# Questions for an antibody on glutaredoxin: edits at HC and LC positions

What does the antibody cover? It sits on a patch of a glutaredoxin from Gammaproteobacteria, one of a family of small enzymes that handle thiols and disulfides. The patch mixes helix, strand and loop. Part of it is greasy, with isoleucines, a leucine and a tryptophan close together, and part is polar, with acidic and basic side chains around a proline.

Target sequence: MPRYILDESKIHPRIQSTVENSFREVVEEVISMVEKEPVVVIGMAGNPNCKRACKILDKQKKAYRYVEYGSYLKEWRKRNALKMWTGWKTFPMVFIDGILIGGAEDLKKWGQGE

Starting antibody, heavy chain (HC) and light chain (LC) variable domains: VH: EVQLQESGPSLVKPSQTLSLTCSVTGDSDNFVYWNWIRKFPGNKLEYMGYIIFGEYTRYNPSLESRISITRDTSKNQYYLQLNSVTTEDTATYFCARQDVFTLDLYWGQGTTLTVSS VL: QAVVTQESALTTSPGETVTLTCRSSTGPEALRHYLNWVQEKPDHLFTGLIGGTSNRIPGVPARFSGSLIGDKAALTITGAQTEDEAIYFCALLYRRLWVFGGGTKLTVL

Computed backbone of the complex, before any changes:
């Protein structure tokens, strides 16, 4: 059963442009990255799990793309757009082959371990 | 150690469907691209495509209308189907294991297929 | 689309250092992290040598190394041996698909 997303037909025309364009460029930026790169990590500054995900990948000299969208109080609207797009509520967001696999704990669990 | 072995027919007639199997033995990992690659007479290599996570695929655009790659994790096998073959599909076909993170490629032994009347 | 170019043939002698190169039509940026080297011996024996441009795949002899030289990826064989006579392909990962070069035939005399 797919997650609930409000149907476009249920959004009043007066606000439809606002909803469609809210931080759209941020989402499009990440879509472009995950299409090009085998491994993409989307994070935020000062987040221990973002550091942990990068540490896991760095130990094995992995090729990956890491991008930060602000810190706790900075750029939270951009991060909200990414959360609304993916349905994933926390950072990091780890993408492999364009597929969201979860956060740092999921990356560790899916790997062969260390 | 991981070992890969291709199997299938050595001869197929034009317009038929080529079906090959890659059998994998040894440890396996969730973060692996399972690839198909072919080598034509004249030493030209062509990348065909991959499957990852048992169901996500991407194919060489030149083959996209004819190719299908699938996996049966219970048998530790993955498969290549290539529809509507012609003599230009005559090649040695390889399966290859690719680590997502290091990009290391581990090649199978190859199987030669001839497309002829 | 991406085109990967290699020398067609090179000749060396046992004990010498030889360098094979690989250039991409997309420019050098992808070569920094997404270039592999593969050795082919008779009959169709393919062995991966280098992953991610510079990392020797486990089990590969130490005489093989990968690097960047200028705008090209390079495979260097330090102290070539007669069994290194083979065809060497570079492979670029571009938009998650591999693009192979034409191969370099290395002769060791």
């Amino acid at each position: 059963m797919p997650r609930y997303i409000l149907d476009e037909s249920k959004i009043h025309p007066r606000i439809q442009s606002t909803v469609e364009n809210s931080f759209r460029e941020v989402v499009e930026e990440v879509i472009s990255m995950v299409e090009k790169e085998p491994v993409v990590v989307i994070g935020m500054a000062g987040n221990p799990n973002c550091k942990r995900a990068c540490k896991i990948l760095d130990k094995q000299k992995k090729a990956y793309r890491y991008v930060e969208y602000g810190s706790y109080l900075k750029e939270w609207r951009k991060r909200n757009a990414l959360k609304m797009w993916t349905g994933w509520k926390t950072f990091p967001m780890v993408f492999i082959d364009g597929i969201l696999i979860g956060g740092a704990e999921d990356l560790k669990k899916w790997g062969q371990g260390e | 150690e991981v070992q890969l072995q291709e199997s299938g027919p050595s001869l197929v007639k034009p317009s038929q469907t080529l079906s090959l199997t890659c059998s994998v033995t040894g440890d396996s990992d969730n973060f692996v691209y399972w690839n198909w690659i072919r080598k034509f007479p004249g030493n030209k290599l062509e990348y065909m495509g991959y499957i990852i996570f048992g169901e996500y695929t991407r194919y060489n655009p030149s083959l996209e209308s004819r190719i299908s790659i699938t996996r049966d994790t219970s048998k530790n096998q993955y498969y290549l189907q290539l529809n509507s073959v012609t003599t230009e599909d005559t090649a040695t076909y390889f399966c290859a294991r690719q680590d997502v993170f290091t990009l290391d490629l581990y090649w199978g032994q190859g199987t030669t297929l001839t497309v002829s009347s | 689309q991406a085109v990967v170019t290699q020398e067609s043939a090179l000749t060396t002698s046992p004990g010498e250092t030889v360098t094979l190169t690989c250039r991409s039509s997309t420019g050098p940026e992808a070569l920094r992290h997404y270039l592999n080297w593969v050795q082919e011996k008779p009959d169709h024996l393919f062995t991966g040598l280098i992953g991610g441009t510079s990392n020797r795949i486990p089990g590969v002899p130490a005489r093989f190394s990968g690097s960047l030289i200028g705008d090209k990826a390079a495979l260097t064989i330090t102290g070539a041996q007669t069994e290194d006579e083979a065809i060497y392909f570079c492979a670029l990962l571009y938009r998650r698909l591999w693009v192979f070069g034409g191969g370099t035939k290395l002769t060791v005399l």

Residue numbers run sequentially along each chain as shown. All the structures here, and every verdict on binding, are computed; nothing has been measured.

How does the starting antibody meet this surface? HC Phe31 and HC Phe53 lie over the greasy area formed by the target's Ile96, Ile99, Ile101, Leu107 and Trp110. HC Tyr33 and HC Tyr50 both hydrogen-bond to the target's Asp97. The light chain faces the stretch from the target's Val34 to Pro38. Each mutant below is compared with the template, meaning the best design so far.

## HC F31M + HC V100Y

What if a flexible methionine replaces the ring at HC 31, while HC 100 gains one? In the template, HC Phe31 in CDR-H1 touches the target's Ile96, Ile101, Leu107, Trp110 and Gly111, and HC Val100 in CDR-H3 packs against Ile96.

The result is a predicted loss, and the template stands. The model settles on no clear placement for either new side chain, so there are no new contacts to read. Losing the aromatic ring at HC 31 may contribute, but the pair cannot be separated.

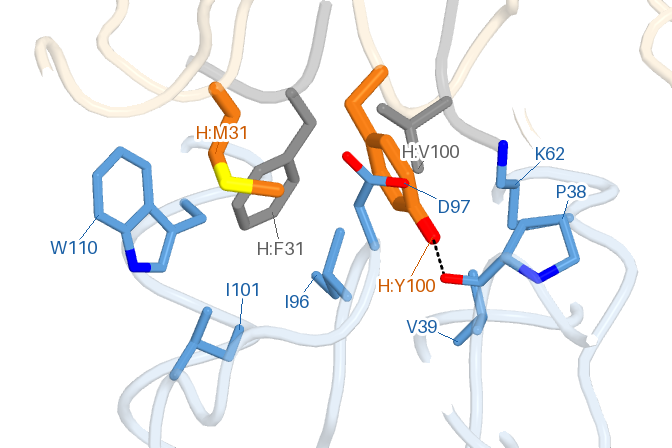
Close-up of HC F31M + HC V100Y near the target's Pro38, Val39, Lys62, Ile96, Asp97, Ile101 and Trp110, with the old side chains gray, the new ones orange and the target's residues blue. Only one of the repeated predictions is pictured each time, with dashes for its possible hydrogen bonds; only those that persist from model to model count as bonds in the text.

## HC F31D + LC R96M

Can HC 31 carry a charge, and can LC 96 do without one? HC Phe31 still covers the greasy area. LC Arg96, in CDR-L3, forms a salt bridge with the target's Asp97 and hydrogen-bonds to the backbone of Val34.

This mutant also shows a predicted loss, so the template is unchanged. Neither new residue is placed with confidence. An acidic group facing mostly nonpolar side chains is a likely handicap, though the share owed to LC R96M remains unknown.

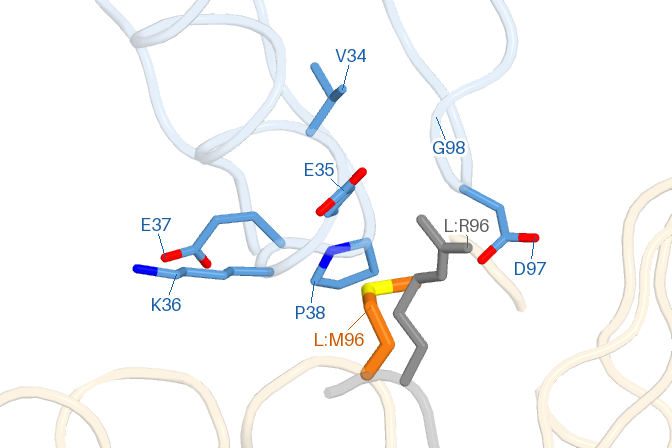
Close-up of LC R96M with the target's Val34, Glu35, Lys36, Glu37, Pro38, Asp97 and Gly98.

## HC R58A + HC T102E

Does removing one charge and adding another elsewhere help? HC Arg58 in CDR-H2 makes a salt bridge with the target's Glu35. HC Thr102 in CDR-H3 only grazes the target's Gln60 and Lys62.

Binding is predicted to weaken, and the template is kept. The new side chains have no reliable position, so any attraction between HC Glu102 and the target's Lys62 stays hypothetical. Alanine cannot replace the salt bridge of HC Arg58, which may explain part of the loss.

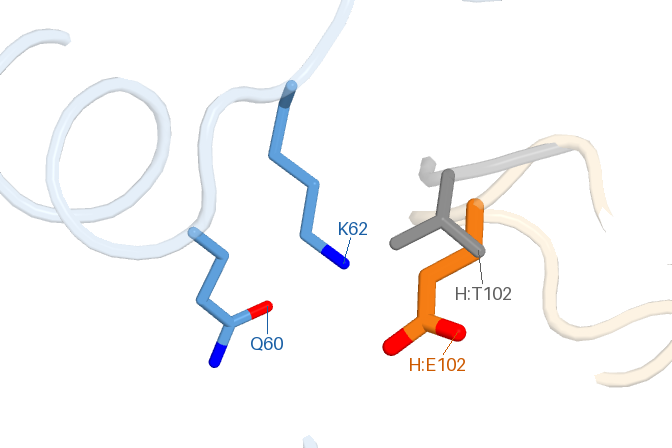
Close-up of HC T102E, laid onto the earlier design's pose, with the target's Gln60 and Lys62.

## HC Y50F

How much does a single hydroxyl matter? HC Tyr50, in CDR-H2, packs against the target's Asp97 and hydrogen-bonds to it. Phenylalanine keeps the ring but drops the hydroxyl.

The answer is a predicted loss, and this edit stands alone, so the loss belongs to it. The template does not change. Although HC Phe50 is not placed confidently, the likely reason is simple: its side chain cannot hydrogen-bond to the acidic Asp97.

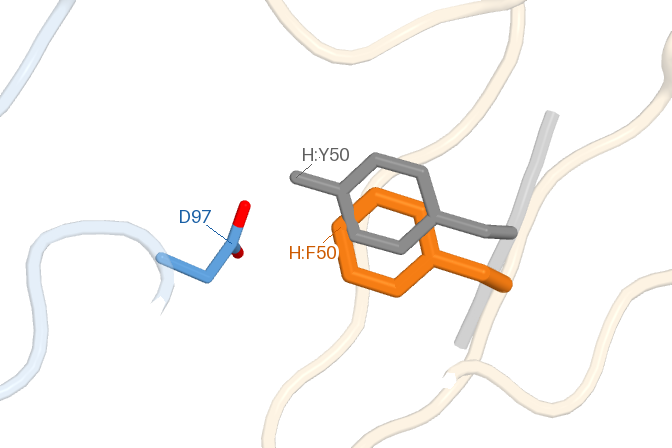
Close-up of HC Y50F with the target's Asp97.

## LC Y34F + LC R96L

What if two polar light-chain residues become nonpolar? LC Tyr34 in CDR-L1 hydrogen-bonds to the target's Glu37 and packs on Pro38. LC Arg96 has its salt bridge with Asp97 and its hydrogen bond to the backbone of Val34.

Here the model reports a predicted gain, and both edits enter the template. LC Phe34 packs on Glu37 and Pro38, while LC Leu96 lies along Glu35, Lys36, Glu37 and Pro38. The gain comes despite losses elsewhere, including the salt bridge between HC Arg58 and Glu35. Broader nonpolar packing by LC Leu96 may outweigh the lost polar contacts, but the edits are not tested apart.

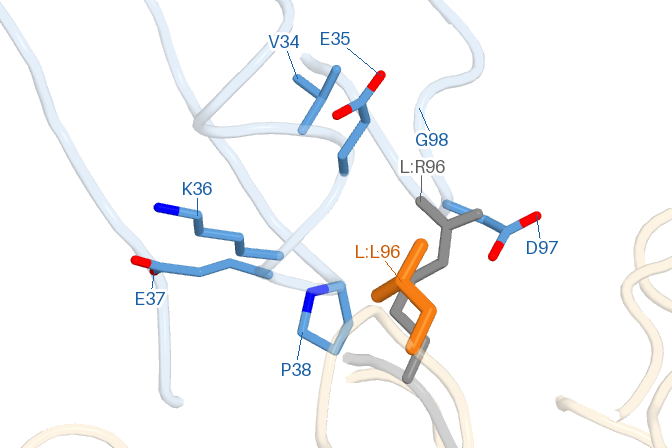
Close-up of LC R96L with the target's Val34, Glu35, Lys36, Glu37, Pro38, Asp97 and Gly98.

## HC N30D + HC F31Y

Would more polarity suit CDR-H1? HC Asn30 rests on the target's Trp110, beside HC Phe31, which now touches Ile96, Ile101, Trp110 and Gly111.

It is a predicted loss, and the template holds. Yet the contacts look much alike: HC Asp30 still packs on Trp110, and HC Tyr31 trades Gly111 for Leu107. They do not explain the result by themselves. Added charge and polarity beside a greasy surface offer a possible reason.

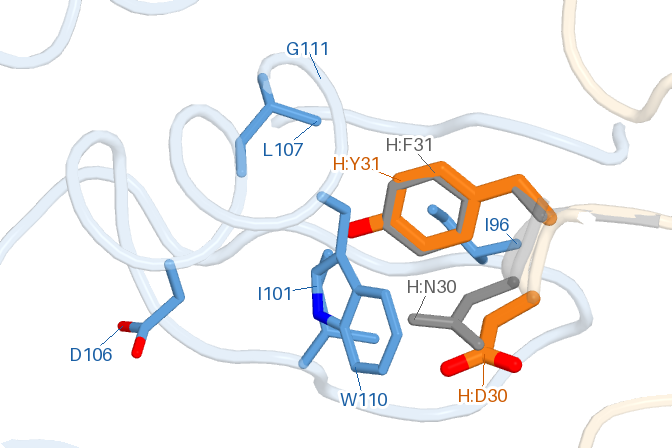
Close-up of HC F31Y + HC N30D with the target's Ile96, Ile101, Asp106, Leu107, Trp110 and Gly111.

## LC L93F

Is there use for a larger, aromatic side chain at LC 93? LC Leu93, in CDR-L3, packs on the target's Pro38.

The mutant brings a predicted gain and becomes the template. LC Phe93 touches the same proline, so its own contacts do not account for the improvement. Changes appear elsewhere: HC Asn30 hydrogen-bonds to the backbone of Trp110, HC Phe31 reaches Leu107 and HC Phe53 reaches Trp110, while HC Phe101 loses a backbone-to-backbone hydrogen bond with Ala63. How the edit leads to these shifts is unclear.

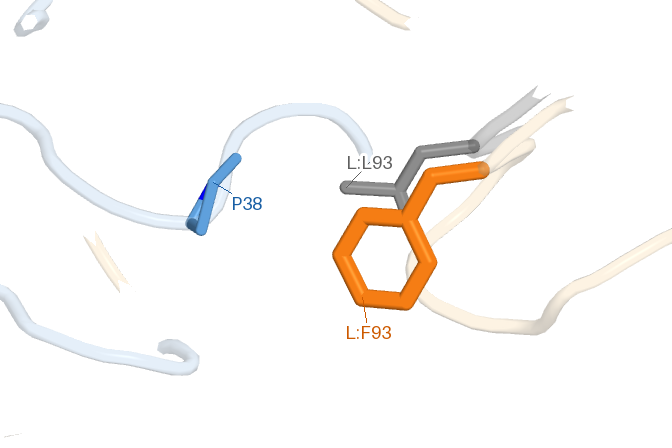
Close-up of LC L93F with the target's Pro38.

## HC Y33L + LC F34Y + LC L96R

What if the light chain takes back its tyrosine and arginine while HC 33 turns greasy? HC Tyr33 in CDR-H1 packs on the target's Pro38 and Asp97 and hydrogen-bonds to Asp97. LC Phe34 packs on Glu37 and Pro38, and LC Leu96 on Glu35, Glu37, Pro38 and Asp97.

A large predicted loss follows, leaving the template alone. Polar contacts do return: LC Tyr34 hydrogen-bonds to Glu37, LC Arg96 forms salt bridges with Glu35 and Asp97, and HC Arg58 pairs with Glu35. Meanwhile HC Leu33 has only slight contact with Asp97, and its side chain cannot hydrogen-bond there. That may contribute, but three edits share the result.

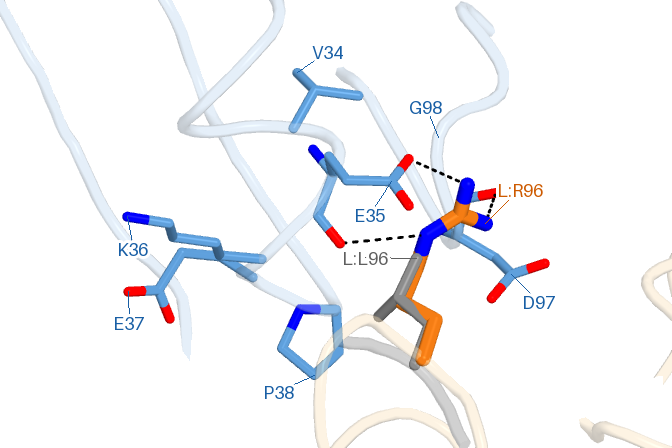
Close-up of LC L96R with the target's Val34, Glu35, Lys36, Glu37, Pro38, Asp97 and Gly98.

## HC Y56V + LC F34A

Can two aromatic side chains be trimmed at once? HC Tyr56 in CDR-H2 packs on the target's Ile99, and LC Phe34 on Glu37 and Pro38.

The model predicts a large loss, and the template remains as it was. Neither smaller residue has a dependable position. Both edits remove bulk and an aromatic ring from the interface, a plausible reason for the drop, though not one that can be assigned to either position.

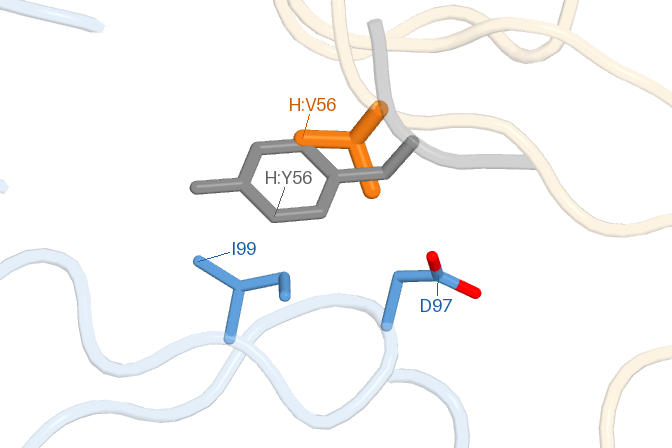
Close-up of HC Y56V with the target's Asp97 and Ile99.

## LC R95N

Does LC 95 need its length and charge? LC Arg95, in CDR-L3, makes a salt bridge with the target's Glu35 but also sits near Lys36, which carries the same charge.

Asparagine gives a predicted loss, attributable to this edit alone, and the template is retained. LC Asn95 makes only marginal contact with Glu35 and Lys36. It is shorter and uncharged, so it probably gives up reach as well as the salt bridge.

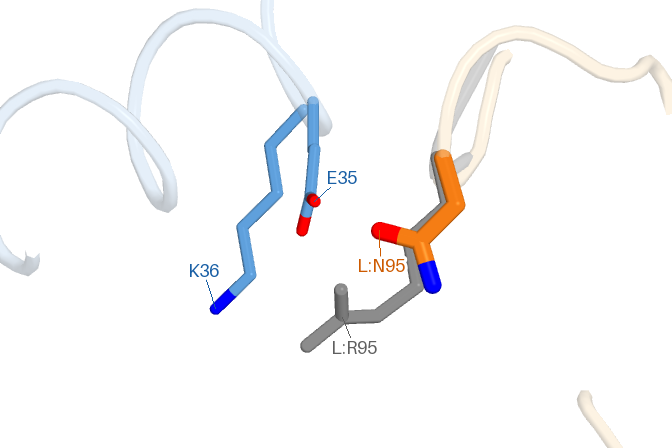
Close-up of LC R95N with the target's Glu35 and Lys36.

## HC Y33S

What remains if HC 33 becomes very small? HC Tyr33 packs on the target's Pro38 and Asp97 and hydrogen-bonds to the latter.

With serine, predicted binding worsens, and the template carries on without the edit. HC Ser33 keeps no lasting contact with the target, and LC Leu96 loses its packing on Glu37 and Pro38. In this template, it seems, nothing makes up for the contact the small side chain gives away.

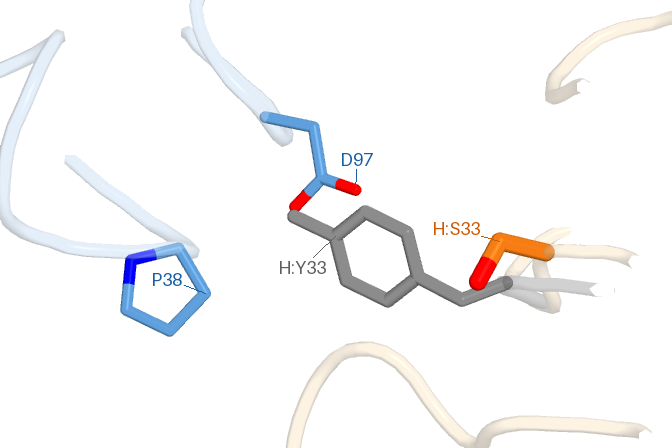
Close-up of HC Y33S with the target's Pro38 and Asp97.

## HC Y50H + LC F93L

Could histidine do the work of tyrosine at HC 50 while LC 93 goes back to leucine? HC Tyr50 hydrogen-bonds to the target's Asp97 and packs on it; LC Phe93 packs on Pro38.

Together the edits give a predicted gain, and both join the template. HC His50 keeps the hydrogen bond and the packing, and LC Leu93 still touches Pro38. HC Arg58 adds a hydrogen bond to the backbone of Asp97, whereas HC Tyr33 no longer packs on Pro38. Histidine's ability to hydrogen-bond, which phenylalanine's side chain lacks, probably makes it tolerable here; the source of the gain itself is not isolated.

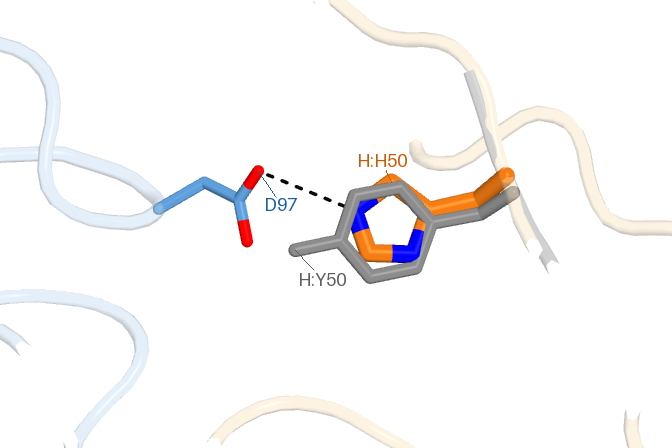
Close-up of HC Y50H with the target's Asp97.

## HC Y33N + HC H50R

Is a full positive charge opposite the target's Asp97 better still? HC Tyr33 and HC His50 both hydrogen-bond to that aspartate and pack on it.

The mutant suffers a predicted loss, so the template keeps its residues. HC Arg50 does form a salt bridge with Asp97, and HC Asn33 retains a hydrogen bond, but neither packs on it as before. HC Phe31 also loses Ile101. Reduced packing is one possible reason; the new salt bridge evidently does not make up the difference.

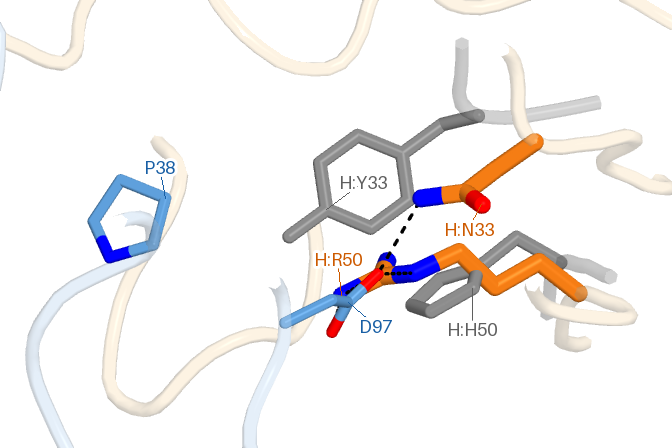
Close-up of HC Y33N + HC H50R with the target's Pro38 and Asp97.

## HC N30V + HC Y33T + LC R95Y

What do three changes do together, one greasy, one smaller and one aromatic? HC Asn30 packs on the target's Trp110 and hydrogen-bonds to its backbone. HC Tyr33 packs on and hydrogen-bonds to Asp97, while LC Arg95 has only faint contact with Glu35.

This combination earns a predicted gain and becomes the template. HC Val30 still packs on Trp110 without the hydrogen bond, and HC Thr33 merely brushes Asp97. LC Tyr95 packs on Glu35 and Lys36, HC Arg58 packs on Asp97, and HC Leu103 reaches Pro38. This added packing may offset what HC 33 gives up, but no single edit can claim the gain.

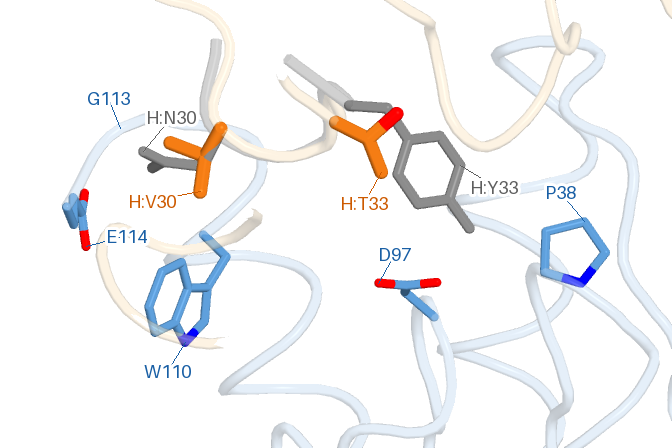
Close-up of HC N30V + HC Y33T with the target's Pro38, Asp97, Trp110, Gly113 and Glu114.

## HC F31L + HC F53I

Will smaller greasy side chains serve as well as the two phenylalanines? HC Phe31 touches the target's Ile96, Ile101, Leu107, Trp110 and Gly111; HC Phe53, in CDR-H2, touches Ile96, Ile99, Ile101 and Trp110.

They bring a predicted loss, and the template keeps both rings. HC Leu31 and HC Ile53 each pack on Trp110 alone. Being nonpolar is apparently not enough: the smaller side chains cover less of the surface.

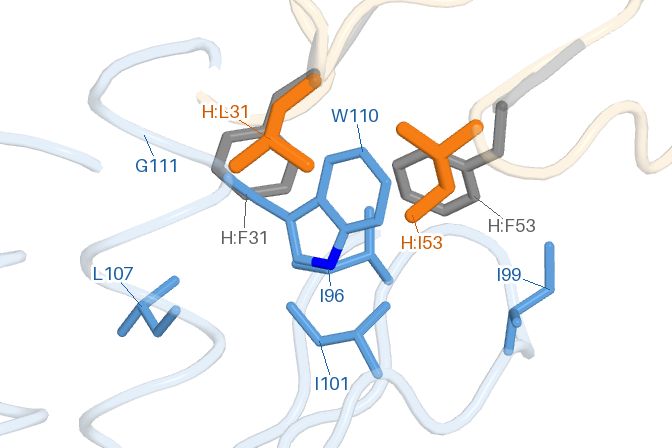
Close-up of HC F31L + HC F53I with the target's Ile96, Ile99, Ile101, Leu107, Trp110 and Gly111.

## LC F34L

Must LC 34 be aromatic? LC Phe34 packs on the target's Glu37 and Pro38.

The predicted outcome is essentially level, and the template is left in place. LC Leu34 keeps Pro38 but not Glu37, which LC His33 now packs on and hydrogen-bonds to. That replacement contact may explain the balance, and leucine remains a reasonable alternative.

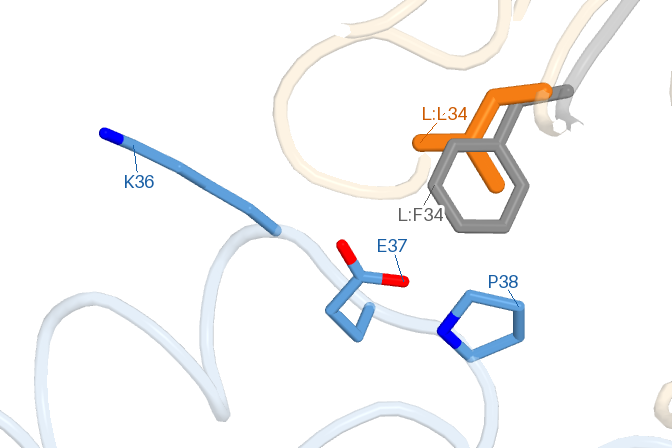
Close-up of LC F34L with the target's Lys36, Glu37 and Pro38.

## HC F31T + HC I52H

What if both the greasy contact at HC 31 and its neighbor in CDR-H2 become more polar? HC Phe31 has its wide set of contacts, and HC Ile52 packs on the target's Asp97.

The model returns a large predicted loss, and the template survives. HC Thr31 keeps only Trp110 and Gly111. HC His52 actually gains contacts, packing on Asp97, Ile99 and Trp110, but HC Val30 leaves Trp110 and HC Phe53 leaves Ile96. The small, partly polar threonine probably covers the greasy area poorly, though the histidine may also contribute.

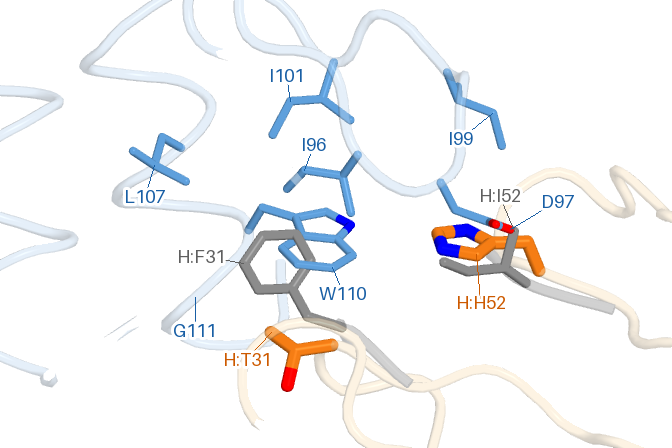
Close-up of HC F31T + HC I52H with the target's Ile96, Asp97, Ile99, Ile101, Leu107, Trp110 and Gly111.

## The design that remains

Which design comes out best overall? It is the template formed by HC N30V + HC Y33T + LC R95Y on top of the earlier accepted edits. Against the starting antibody it shows a large predicted gain, with a confidently modelled interface.

Final antibody, HC and LC variable domains: VH: EVQLQESGPSLVKPSQTLSLTCSVTGDSDVFVTWNWIRKFPGNKLEYMGHIIFGEYTRYNPSLESRISITRDTSKNQYYLQLNSVTTEDTATYFCARQDVFTLDLYWGQGTTLTVSS VL: QAVVTQESALTTSPGETVTLTCRSSTGPEALRHFLNWVQEKPDHLFTGLIGGTSNRIPGVPARFSGSLIGDKAALTITGAQTEDEAIYFCALLYYLLWVFGGGTKLTVL

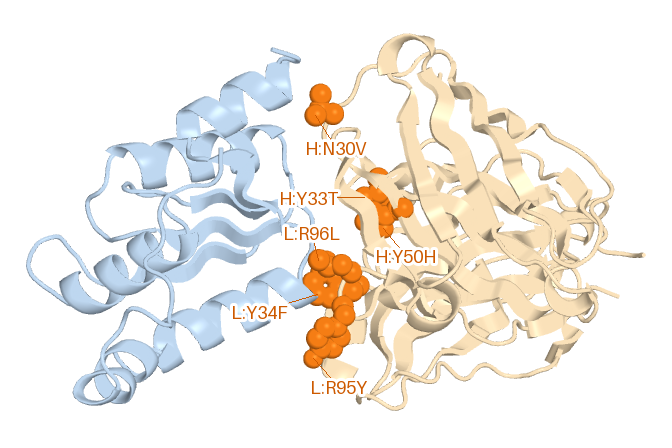
The whole final complex, with the target pale blue, the binder pale orange and the side chains that differ from the start shown as orange spheres.

## What this target wants from a binder

Where should a designer spend greasy bulk? The predictions favor phenylalanine at HC 31, over the target's Ile96, Ile101, Leu107 and Trp110. Methionine, aspartate, tyrosine, leucine and threonine all lose there, though always alongside another edit. Phenylalanine at HC 53 looks valuable too, on the thinner evidence of one paired trial. Valine at HC 30 is compatible with Trp110, but its own effect is not isolated.

What belongs opposite the target's Asp97? At HC 50, favor a side chain that both hydrogen-bonds and packs, as tyrosine and histidine do. Phenylalanine loses on its own, and arginine loses alongside HC Y33N. HC Arg58 contacts Asp97 in the final model, including through a salt bridge, and is worth keeping. HC 33 depends on context: serine loses alone in one template, yet threonine sits within a winning combination in another.

And the light chain? Around the target's Glu35 to Pro38, the predictions favor nonpolar or aromatic packing: leucine at LC 96, phenylalanine or leucine at LC 34, leucine or phenylalanine at LC 93, and tyrosine at LC 95. Avoid the short asparagine at LC 95, and be wary of alanine at LC 34, which was tried only in a losing pair. Above all, do not count on a new salt bridge to repay lost packing; in these models, it often fails to.